# Reading a nanobody interface one mutation at a time

## The starting design and how it sat

The starting design was a 124-residue nanobody (VHH) directed at a polymerase nucleotidyl transferase domain-containing protein from Sulfolobaceae.

Target sequence, possibly a single domain of the protein: MGKGKSAIESQIRMLKLAKEIVEEVASSFPNLEEVYIFGSRARGDYLDTSDIDILFVFKGIKEMNVFDRMYMVSRFIRGNVDYIVLDEGEKDRVKDKVLFWKREKGFVLL

Starting nanobody: EVQLLESGGGEVQPGGSLRLSCAASGFTLSRDPMSWYRQAPGKQREWVSIISMRGRTNYAESVKGRFTISRDNAKNTLYLQMSSLRAEDTAVYYCARLPVGPGVPDDGEDYAYWGQGTLVTVKP

In silico complex, binder last:
Amino acid sequence: MGKGKSAIESQIRMLKLAKEIVEEVASSFPNLEEVYIFGSRARGDYLDTSDIDILFVFKGIKEMNVFDRMYMVSRFIRGNVDYIVLDEGEKDRVKDKVLFWKREKGFVLL
Amino acid sequence: EVQLLESGGGEVQPGGSLRLSCAASGFTLSRDPMSWYRQAPGKQREWVSIISMRGRTNYAESVKGRFTISRDNAKNTLYLQMSSLRAEDTAVYYCARLPVGPGVPDDGEDYAYWGQGTLVTVKP
Repeated sequence: MGKGKSAIESQIRMLKLAKEIVEEVASSFPNLEEVYIFGSRARGDYLDTSDIDILFVFKGIKEMNVFDRMYMVSRFIRGNVDYIVLDEGEKDRVKDKVLFWKREKGFVLL
Repeated sequence: EVQLLESGGGEVQPGGSLRLSCAASGFTLSRDPMSWYRQAPGKQREWVSIISMRGRTNYAESVKGRFTISRDNAKNTLYLQMSSLRAEDTAVYYCARLPVGPGVPDDGEDYAYWGQGTLVTVKP
């Protein structure tokens, strides 16, 4: 199923927003290791109005509860963005994800 | 003004069920992650469950499989369905908003909204 022009423009806009957010979080947290896009925008079955789903992967947060993890990132979140925060040992809980950013490498071309 | 009002607490036998409600006003509940916390007598508040803006749920290990967080966006209301209740579930239950965006303070203390709570007592 091909995407219309509006859907392609929506994806470009949402990925630009995601990039800005990741730059801010990475600047604030040296232990942010990887960021993935997942959900409908990773699968390609998104609507123009769909949130973009971002997975933030941190080192050394296994003992933090989900609320505290999300809270540490929350001030950077804006727009139609939904997110989850996992420890590096937990990242395979999310299937069908696409690497978007990695410390040491920067952003990965989509 | 942001307000959260919990209800639905009460006394219940072990193994019983209750549904807690949290009526939200002053904001659109589905635009922020929402959470339940509880505080047993003499203990610190502990996180119970969270629902994301897209409806993804997560639970503390002690309640997985027994509690279900949900929401009704038309009623701007958050729920906690509790089943298989045990004595250790006795607590005052609070709903909480996780605010997002540039206005959220980075020290975290004054932005999370809590209601007055609703008491759940599981009889011995």

Residues are numbered sequentially along each chain, without an antibody numbering scheme. All structures and mutation effects were inferred from computational predictions, and none was measured.

The nanobody covered two neighboring surfaces. One was a target helix carrying Val66, Phe67, Met70, Tyr71, Ser74 and Arg75. The binder's Ser35, Tyr37, Trp47, Ile50 and Leu98 gathered around Phe67, while CDR3 followed the helix with a mixture of side-chain packing and backbone hydrogen bonds. The other surface consisted of strands bearing the target's acidic Asp51, Asp53 and Asp82, which met CDR2 residues Ser52, Met53, Arg54 and Arg56.

Each candidate carried one mutation and was compared with the parent, meaning the best design up to that point.

## The target's Phe67 and its acidic strands

In silico, the L98K candidate's affinity fell far below the parent's. Leu98 in CDR3 had rested against the target's Phe67, Met70 and Tyr71, and with lysine the complex could not be modelled reliably. Burying a charge among such nonpolar side chains is usually costly, which is a plausible explanation.

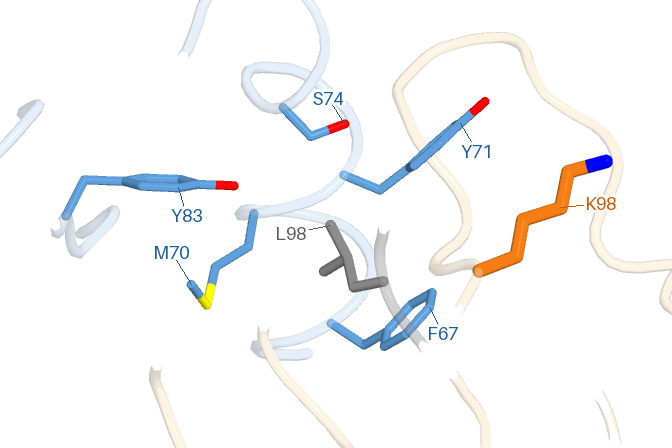
L98K laid onto the parent's pose near target Phe67, Met70 and Tyr71, with the old side chain in gray, the new one in orange and target residues in blue. The close-ups each come from a single predicted structure, whose polar contacts are dashed; only those that persist from model to model count as bonds in the text.

The S52T mutant looked like an improvement in the prediction and became the parent. Threonine kept the hydrogen bond that this CDR2 serine had made to the target's Asp82 and added packing against Met70. Its extra methyl group probably supplied nonpolar contact while leaving the hydroxyl available. Elsewhere, the binder's Pro105 lost a backbone hydrogen bond to target Tyr71.

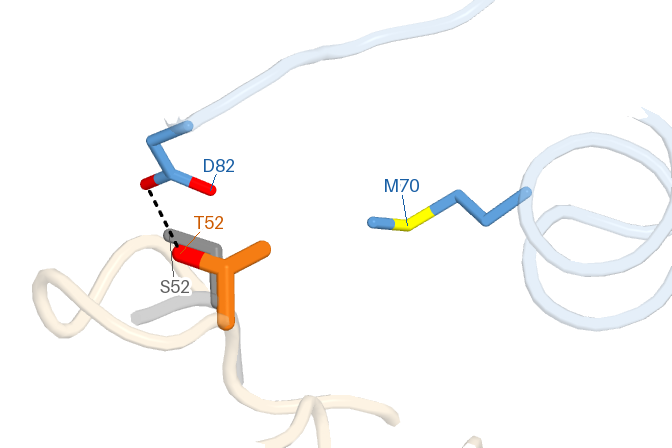
S52T with target Met70 and Asp82.

Under S35M, the interface was predicted to become much weaker. Both serine and methionine touched the target's Phe67 from this CDR1 position, but the surroundings changed. The binder's Ile50 switched from target Phe67 to Met70, Thr52 lost Met70, and Trp47 lost Asn65, although Pro105 regained its bond to Tyr71. The longer side chain may have crowded an already filled space.

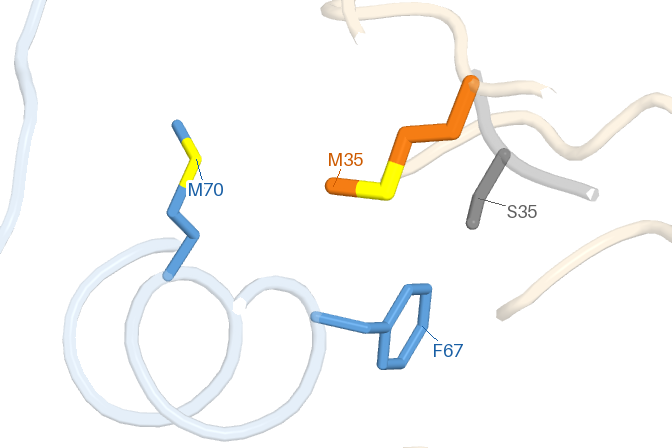
S35M beside target Phe67 and Met70.

R56Y, when placed in the parent, shifted predicted binding favorably and was carried forward with S52T. Arg56 in CDR2 had touched the target's Phe38 and formed salt bridges with Asp53 and Asp82. Tyrosine lay against all of these as well as Ile84, and it hydrogen-bonded to Asp53. The binder's Met53 also gained a backbone hydrogen bond to target Asp82 and contact with Tyr83. A ring tipped with a hydroxyl apparently suited this partly acidic, partly nonpolar patch better than a positive charge did.

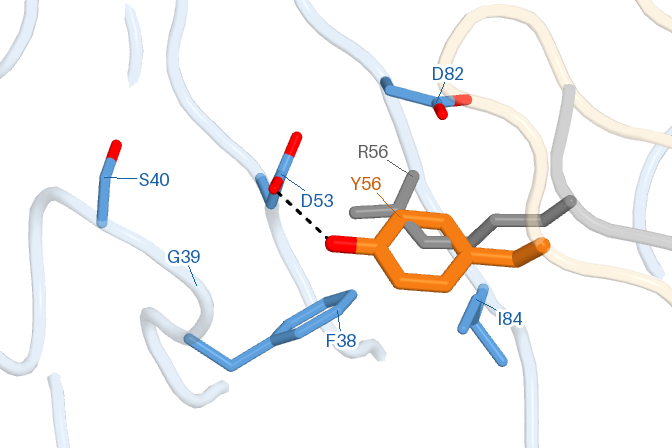
R56Y among target Phe38, Asp53, Asp82 and Ile84.

## CDR3 along the helix and CDR2 along the strands

The computed consequence of G101R was greatly weakened binding. Gly101 in CDR3 had made backbone-to-backbone hydrogen bonds with the target's Ser74 and Ile77, and the arginine candidate had no dependable placement on the target. Glycine permits close approaches and backbone angles that other residues resist, and the loop may have needed that freedom.

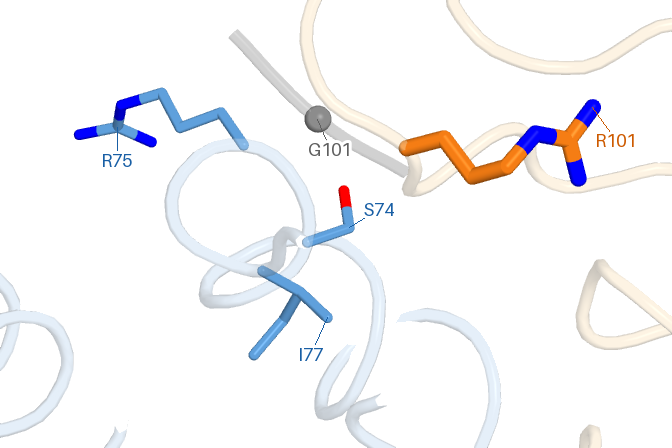
G101R overlaid on the parent's pose, with target Ser74, Arg75 and Ile77.

The M53H candidate's modelled affinity declined sharply relative to the parent. Met53 in CDR2 had lain against the target's Asp82 and Tyr83 while bonding to Asp82 through its backbone. Histidine exchanged all of this for a hydrogen bond to target Asp51, and the binder's Tyr56 lost its hold on Asp53 and Asp82. The new polar contact seemed poor compensation for a less well seated loop.

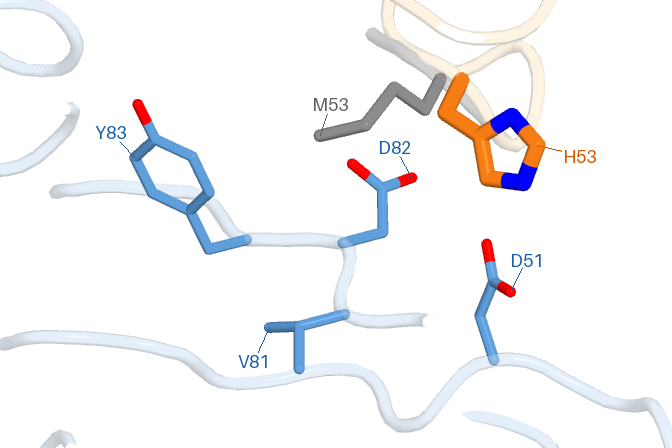
M53H near target Asp51, Val81, Asp82 and Tyr83.

The L98S mutant looked like a large step backward in the prediction. No trustworthy pose emerged, so its contacts could not be read. Serine is small and polar, and it probably could not fill the space leucine had occupied against the target's Phe67, Met70 and Tyr71. Because serine is neutral, charge alone could not explain the sensitivity of this position.

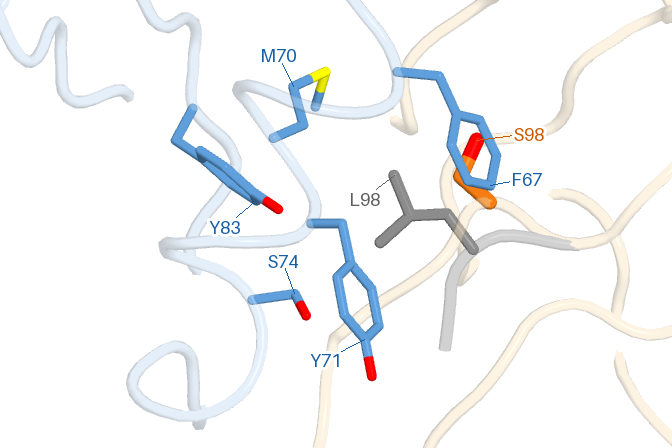
L98S superimposed on the parent's pose beside target Phe67, Met70 and Tyr71.

With L98W, the interface was expected to become far weaker, and again the binding arrangement was uncertain. Tryptophan is hydrophobic, but its broad, rigid rings may not have fitted where leucine met the target helix. Together, the lysine, serine and tryptophan candidates suggested that this site needed both nonpolar character and roughly leucine's size.

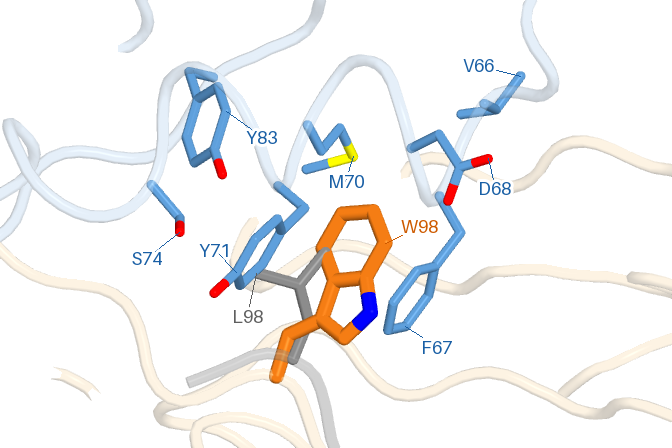
L98W laid onto the parent's pose, with target residues including Phe67, Met70 and Tyr71.

Placing M53R in the parent shifted predicted binding very unfavorably. Arginine still touched the target's Asp82 and gained a salt bridge with Asp51 and a hydrogen bond to Asn80, but it lacked methionine's backbone bond and Tyr83 contact. The binder's Arg54 also lost its own salt bridge to Asp51, and Tyr56 lost target Ile84. As with histidine, turning toward Asp51 appeared to cost more than it returned.

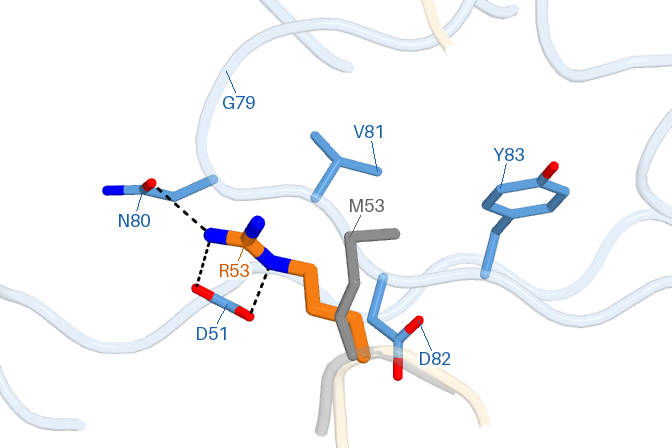
M53R with target Asp51, Asn80, Asp82 and Tyr83.

For Y56L, the predicted consequence was much weaker binding. Leucine retained only the contact with the target's Phe38, giving up Asp53, Asp82 and Ile84, while the binder's Met53 came away from target Tyr83. Hydrophobicity alone seemed insufficient here, probably because leucine has neither tyrosine's reach nor its hydroxyl.

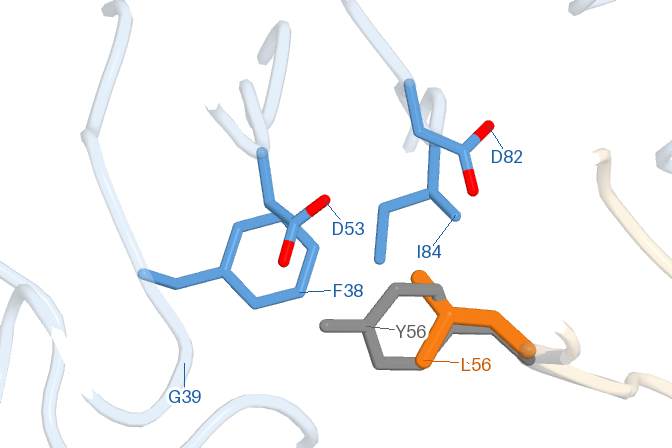
Y56L near target Phe38, Asp53, Asp82 and Ile84.

In silico, the G55T candidate's affinity dropped steeply from the parent's. Either residue at this CDR2 position only grazed the target's Asp82. The difference appeared next door, where the binder's Arg54 lost its packing against target Asp51 and Asp82 and its salt bridge with Asp53. Glycine may have allowed a turn that positioned Arg54, an example of how a residue can matter with little direct contact.

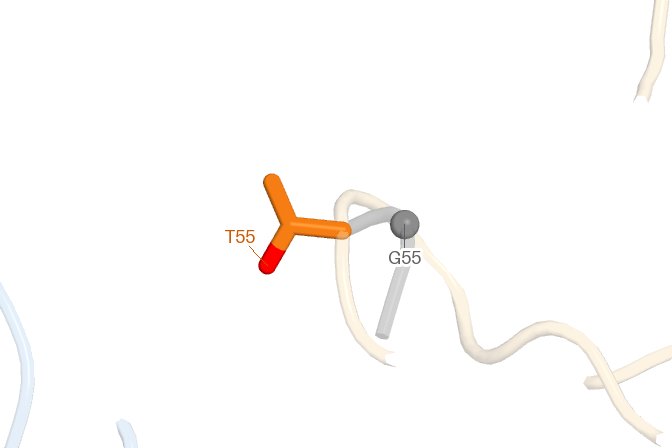
G55T, with no target residue near enough to be drawn.

## Around the target's Phe67, Arg75 and Asp53

The S35T mutant looked like a step backward in the model. Threonine touched the target's Phe67 just as serine had, so the contacts did not explain the decline. A tight space would be consistent with both mutations at this CDR1 position, since the added methyl group cost less than the longer methionine had.

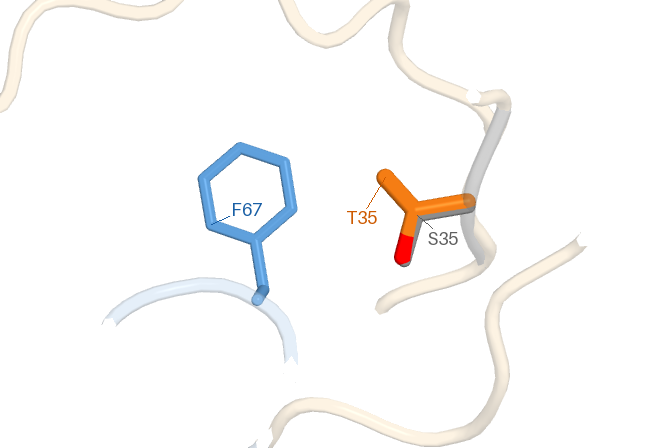
S35T beside target Phe67.

Under P102R, the modelled interface became much weaker. Proline and arginine alike made only marginal contact with the target's Arg75, but the binder's Asp106 lost its packing against that residue. Removing proline may have loosened CDR3, and a positive charge near Arg75 may have been unwelcome. This candidate could not separate the two possibilities.

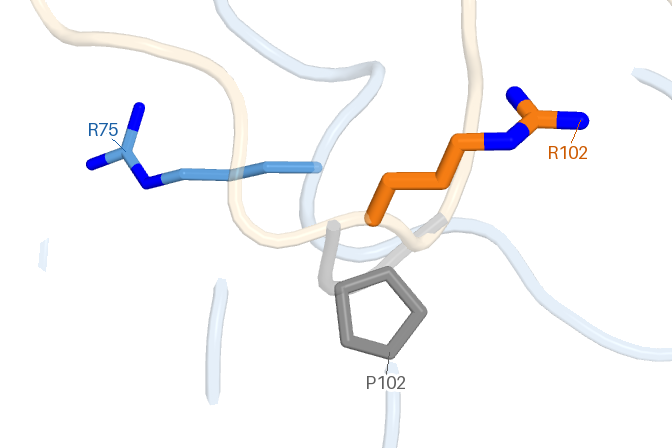
P102R with target Arg75.

V100L, introduced into the parent's CDR3, moved predicted binding strongly in the unfavorable direction. Leucine kept valine's contact with the target's Ser74 and also reached Tyr83. However, the binder's Met53 lost Tyr83, and its Tyr56 lost packing against target Asp82 and Ile84. The larger side chain seemed to have gained its contact at CDR2's expense.

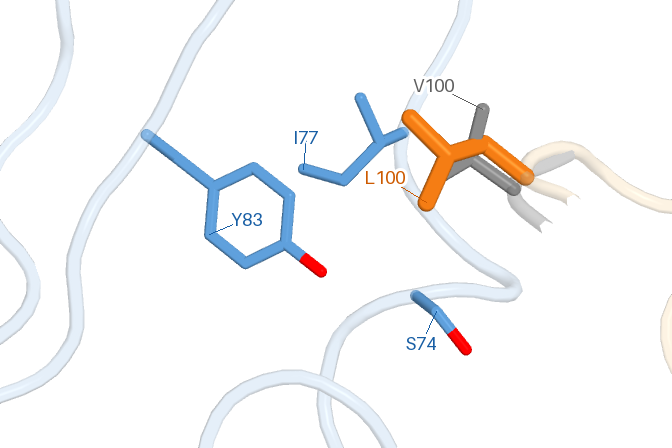
V100L among target Ser74, Ile77 and Tyr83.

The computed result of Y56F was weakened binding. Phenylalanine lacks only tyrosine's hydroxyl, yet it lost both the hydrogen bond to the target's Asp53 and the packing against Phe38, Asp53 and Asp82, keeping just Ile84. The hydroxyl probably helped hold the ring in place. The decline was smaller than with leucine, suggesting that the ring also had value of its own.

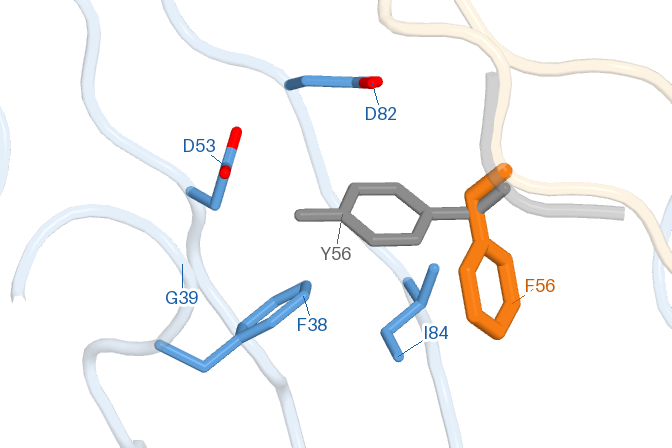
Y56F with target Phe38, Asp53, Asp82 and Ile84.

The D106L candidate's predicted affinity declined relative to the parent. This CDR3 position lay against the target's Arg75 before and after the mutation, while the binder's Tyr56 lost contact with target Ile84. Aspartate offers a complementary charge beside arginine, and its removal may have mattered even though the parent showed no salt bridge there.

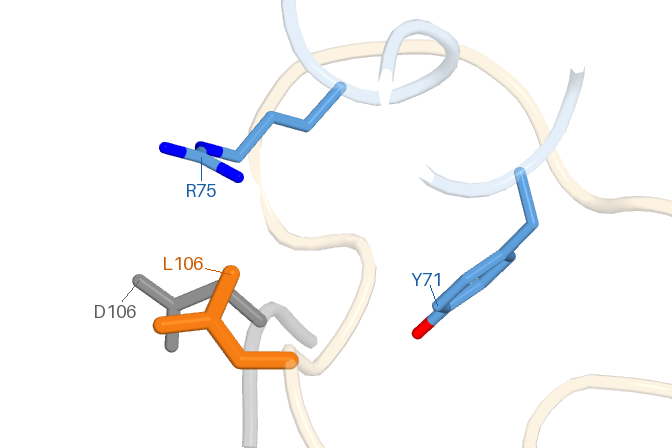
D106L near target Tyr71 and Arg75.

## Along the target helix from Val66 to Ser74

The N58L mutant looked like an improvement in silico, and the mutation joined S52T and R56Y in the parent. Asn58 in CDR2 had touched the target's Val66, whereas leucine spanned Val66 and Ile84, a likely better match for these nonpolar side chains. The gain came despite lost packing between binder Ile50 and target Val66, Thr52 and Met70, and Tyr56 and Asp82. The binder's framework Lys64 also came near the similarly charged target Arg93.

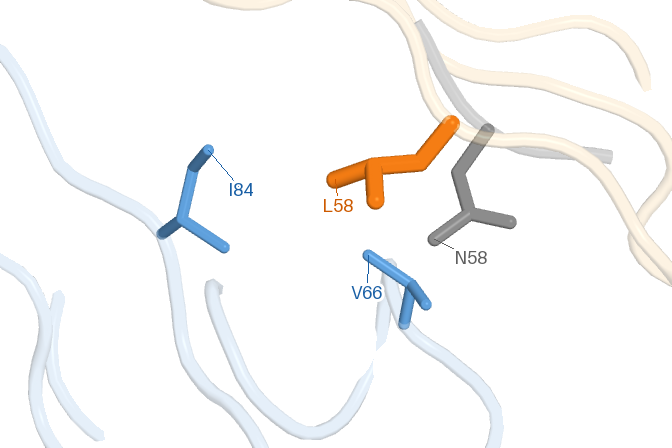
N58L with target Val66 and Ile84.

With P99Y, the interface was predicted to become weaker. Pro99 in CDR3 had made a backbone hydrogen bond to the target's Ser74, which tyrosine only brushed, and the binder's Val104 lost contact with target Tyr71. Proline's constrained ring probably helped shape this stretch of the loop against the helix.

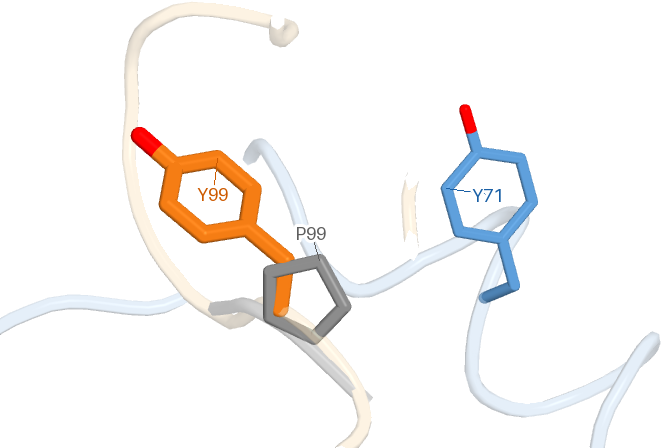
P99Y beside target Tyr71.

Y111G, when placed in the parent, left predicted binding about where it was, and it was not carried forward. Tyr111 in CDR3 had only skimmed the target's Tyr71 in this parent, and glycine made a backbone hydrogen bond to that residue. Either the ring had contributed little or the new bond offset its loss.

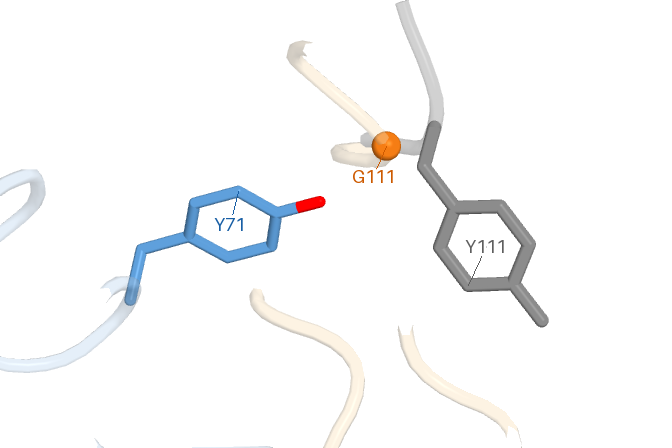
Y111G with target Tyr71.

## The interface as a whole

The best design in the series combined S52T, R56Y and N58L, all in CDR2. Its predicted binding was far better than that of the starting design, and its interface was modelled with confidence.

Final nanobody: EVQLLESGGGEVQPGGSLRLSCAASGFTLSRDPMSWYRQAPGKQREWVSIITMRGYTLYAESVKGRFTISRDNAKNTLYLQMSSLRAEDTAVYYCARLPVGPGVPDDGEDYAYWGQGTLVTVKP

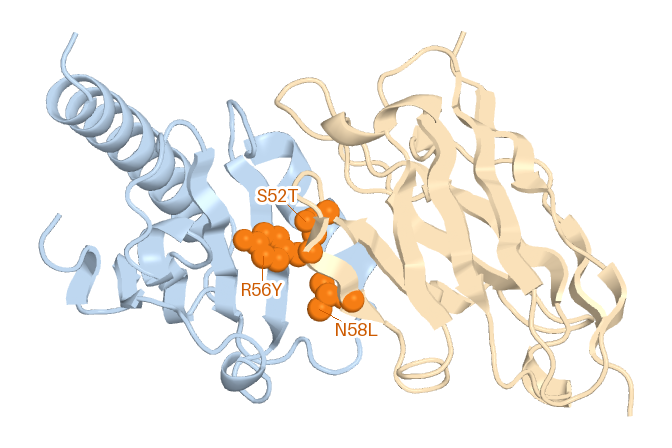
The whole final complex, with the target in pale blue, the binder in pale orange and the side chains changed by S52T, R56Y and N58L as orange spheres.

On the helix, the predictions favored a close-fitting, largely nonpolar enclosure for the target's Phe67. It included the binder's Tyr37, Trp47 and Ile50, which were never varied, along with a small serine at 35 and leucine at 98. Farther along, they favored keeping CDR3's Pro99, Gly101 and Pro102, probably for loop shape, with a compact valine at 100 and an acidic residue at 106. In the final model, that aspartate formed a salt bridge with target Arg75. The binder's Tyr111 side chain appeared dispensable.

On the strands, the predictions favored packing combined with well-placed polar groups. In the binder, that meant threonine at 52 to bond with target Asp82, methionine at 53 against Tyr83, tyrosine at 56 to reach Phe38, Asp53 and Ile84, and leucine at 58 across Val66 and Ile84. The binder's Arg54, with Gly55 beside it, supplied salt bridges to target Asp51 and Asp53.

The predictions disfavored extra bulk at binder positions 35 and 100, a charge or a marked size change at 98, and replacement of the loop glycines and prolines that were tested. They also disfavored trading Met53's packing for new polar contacts, however inviting the target's acidic surface looked.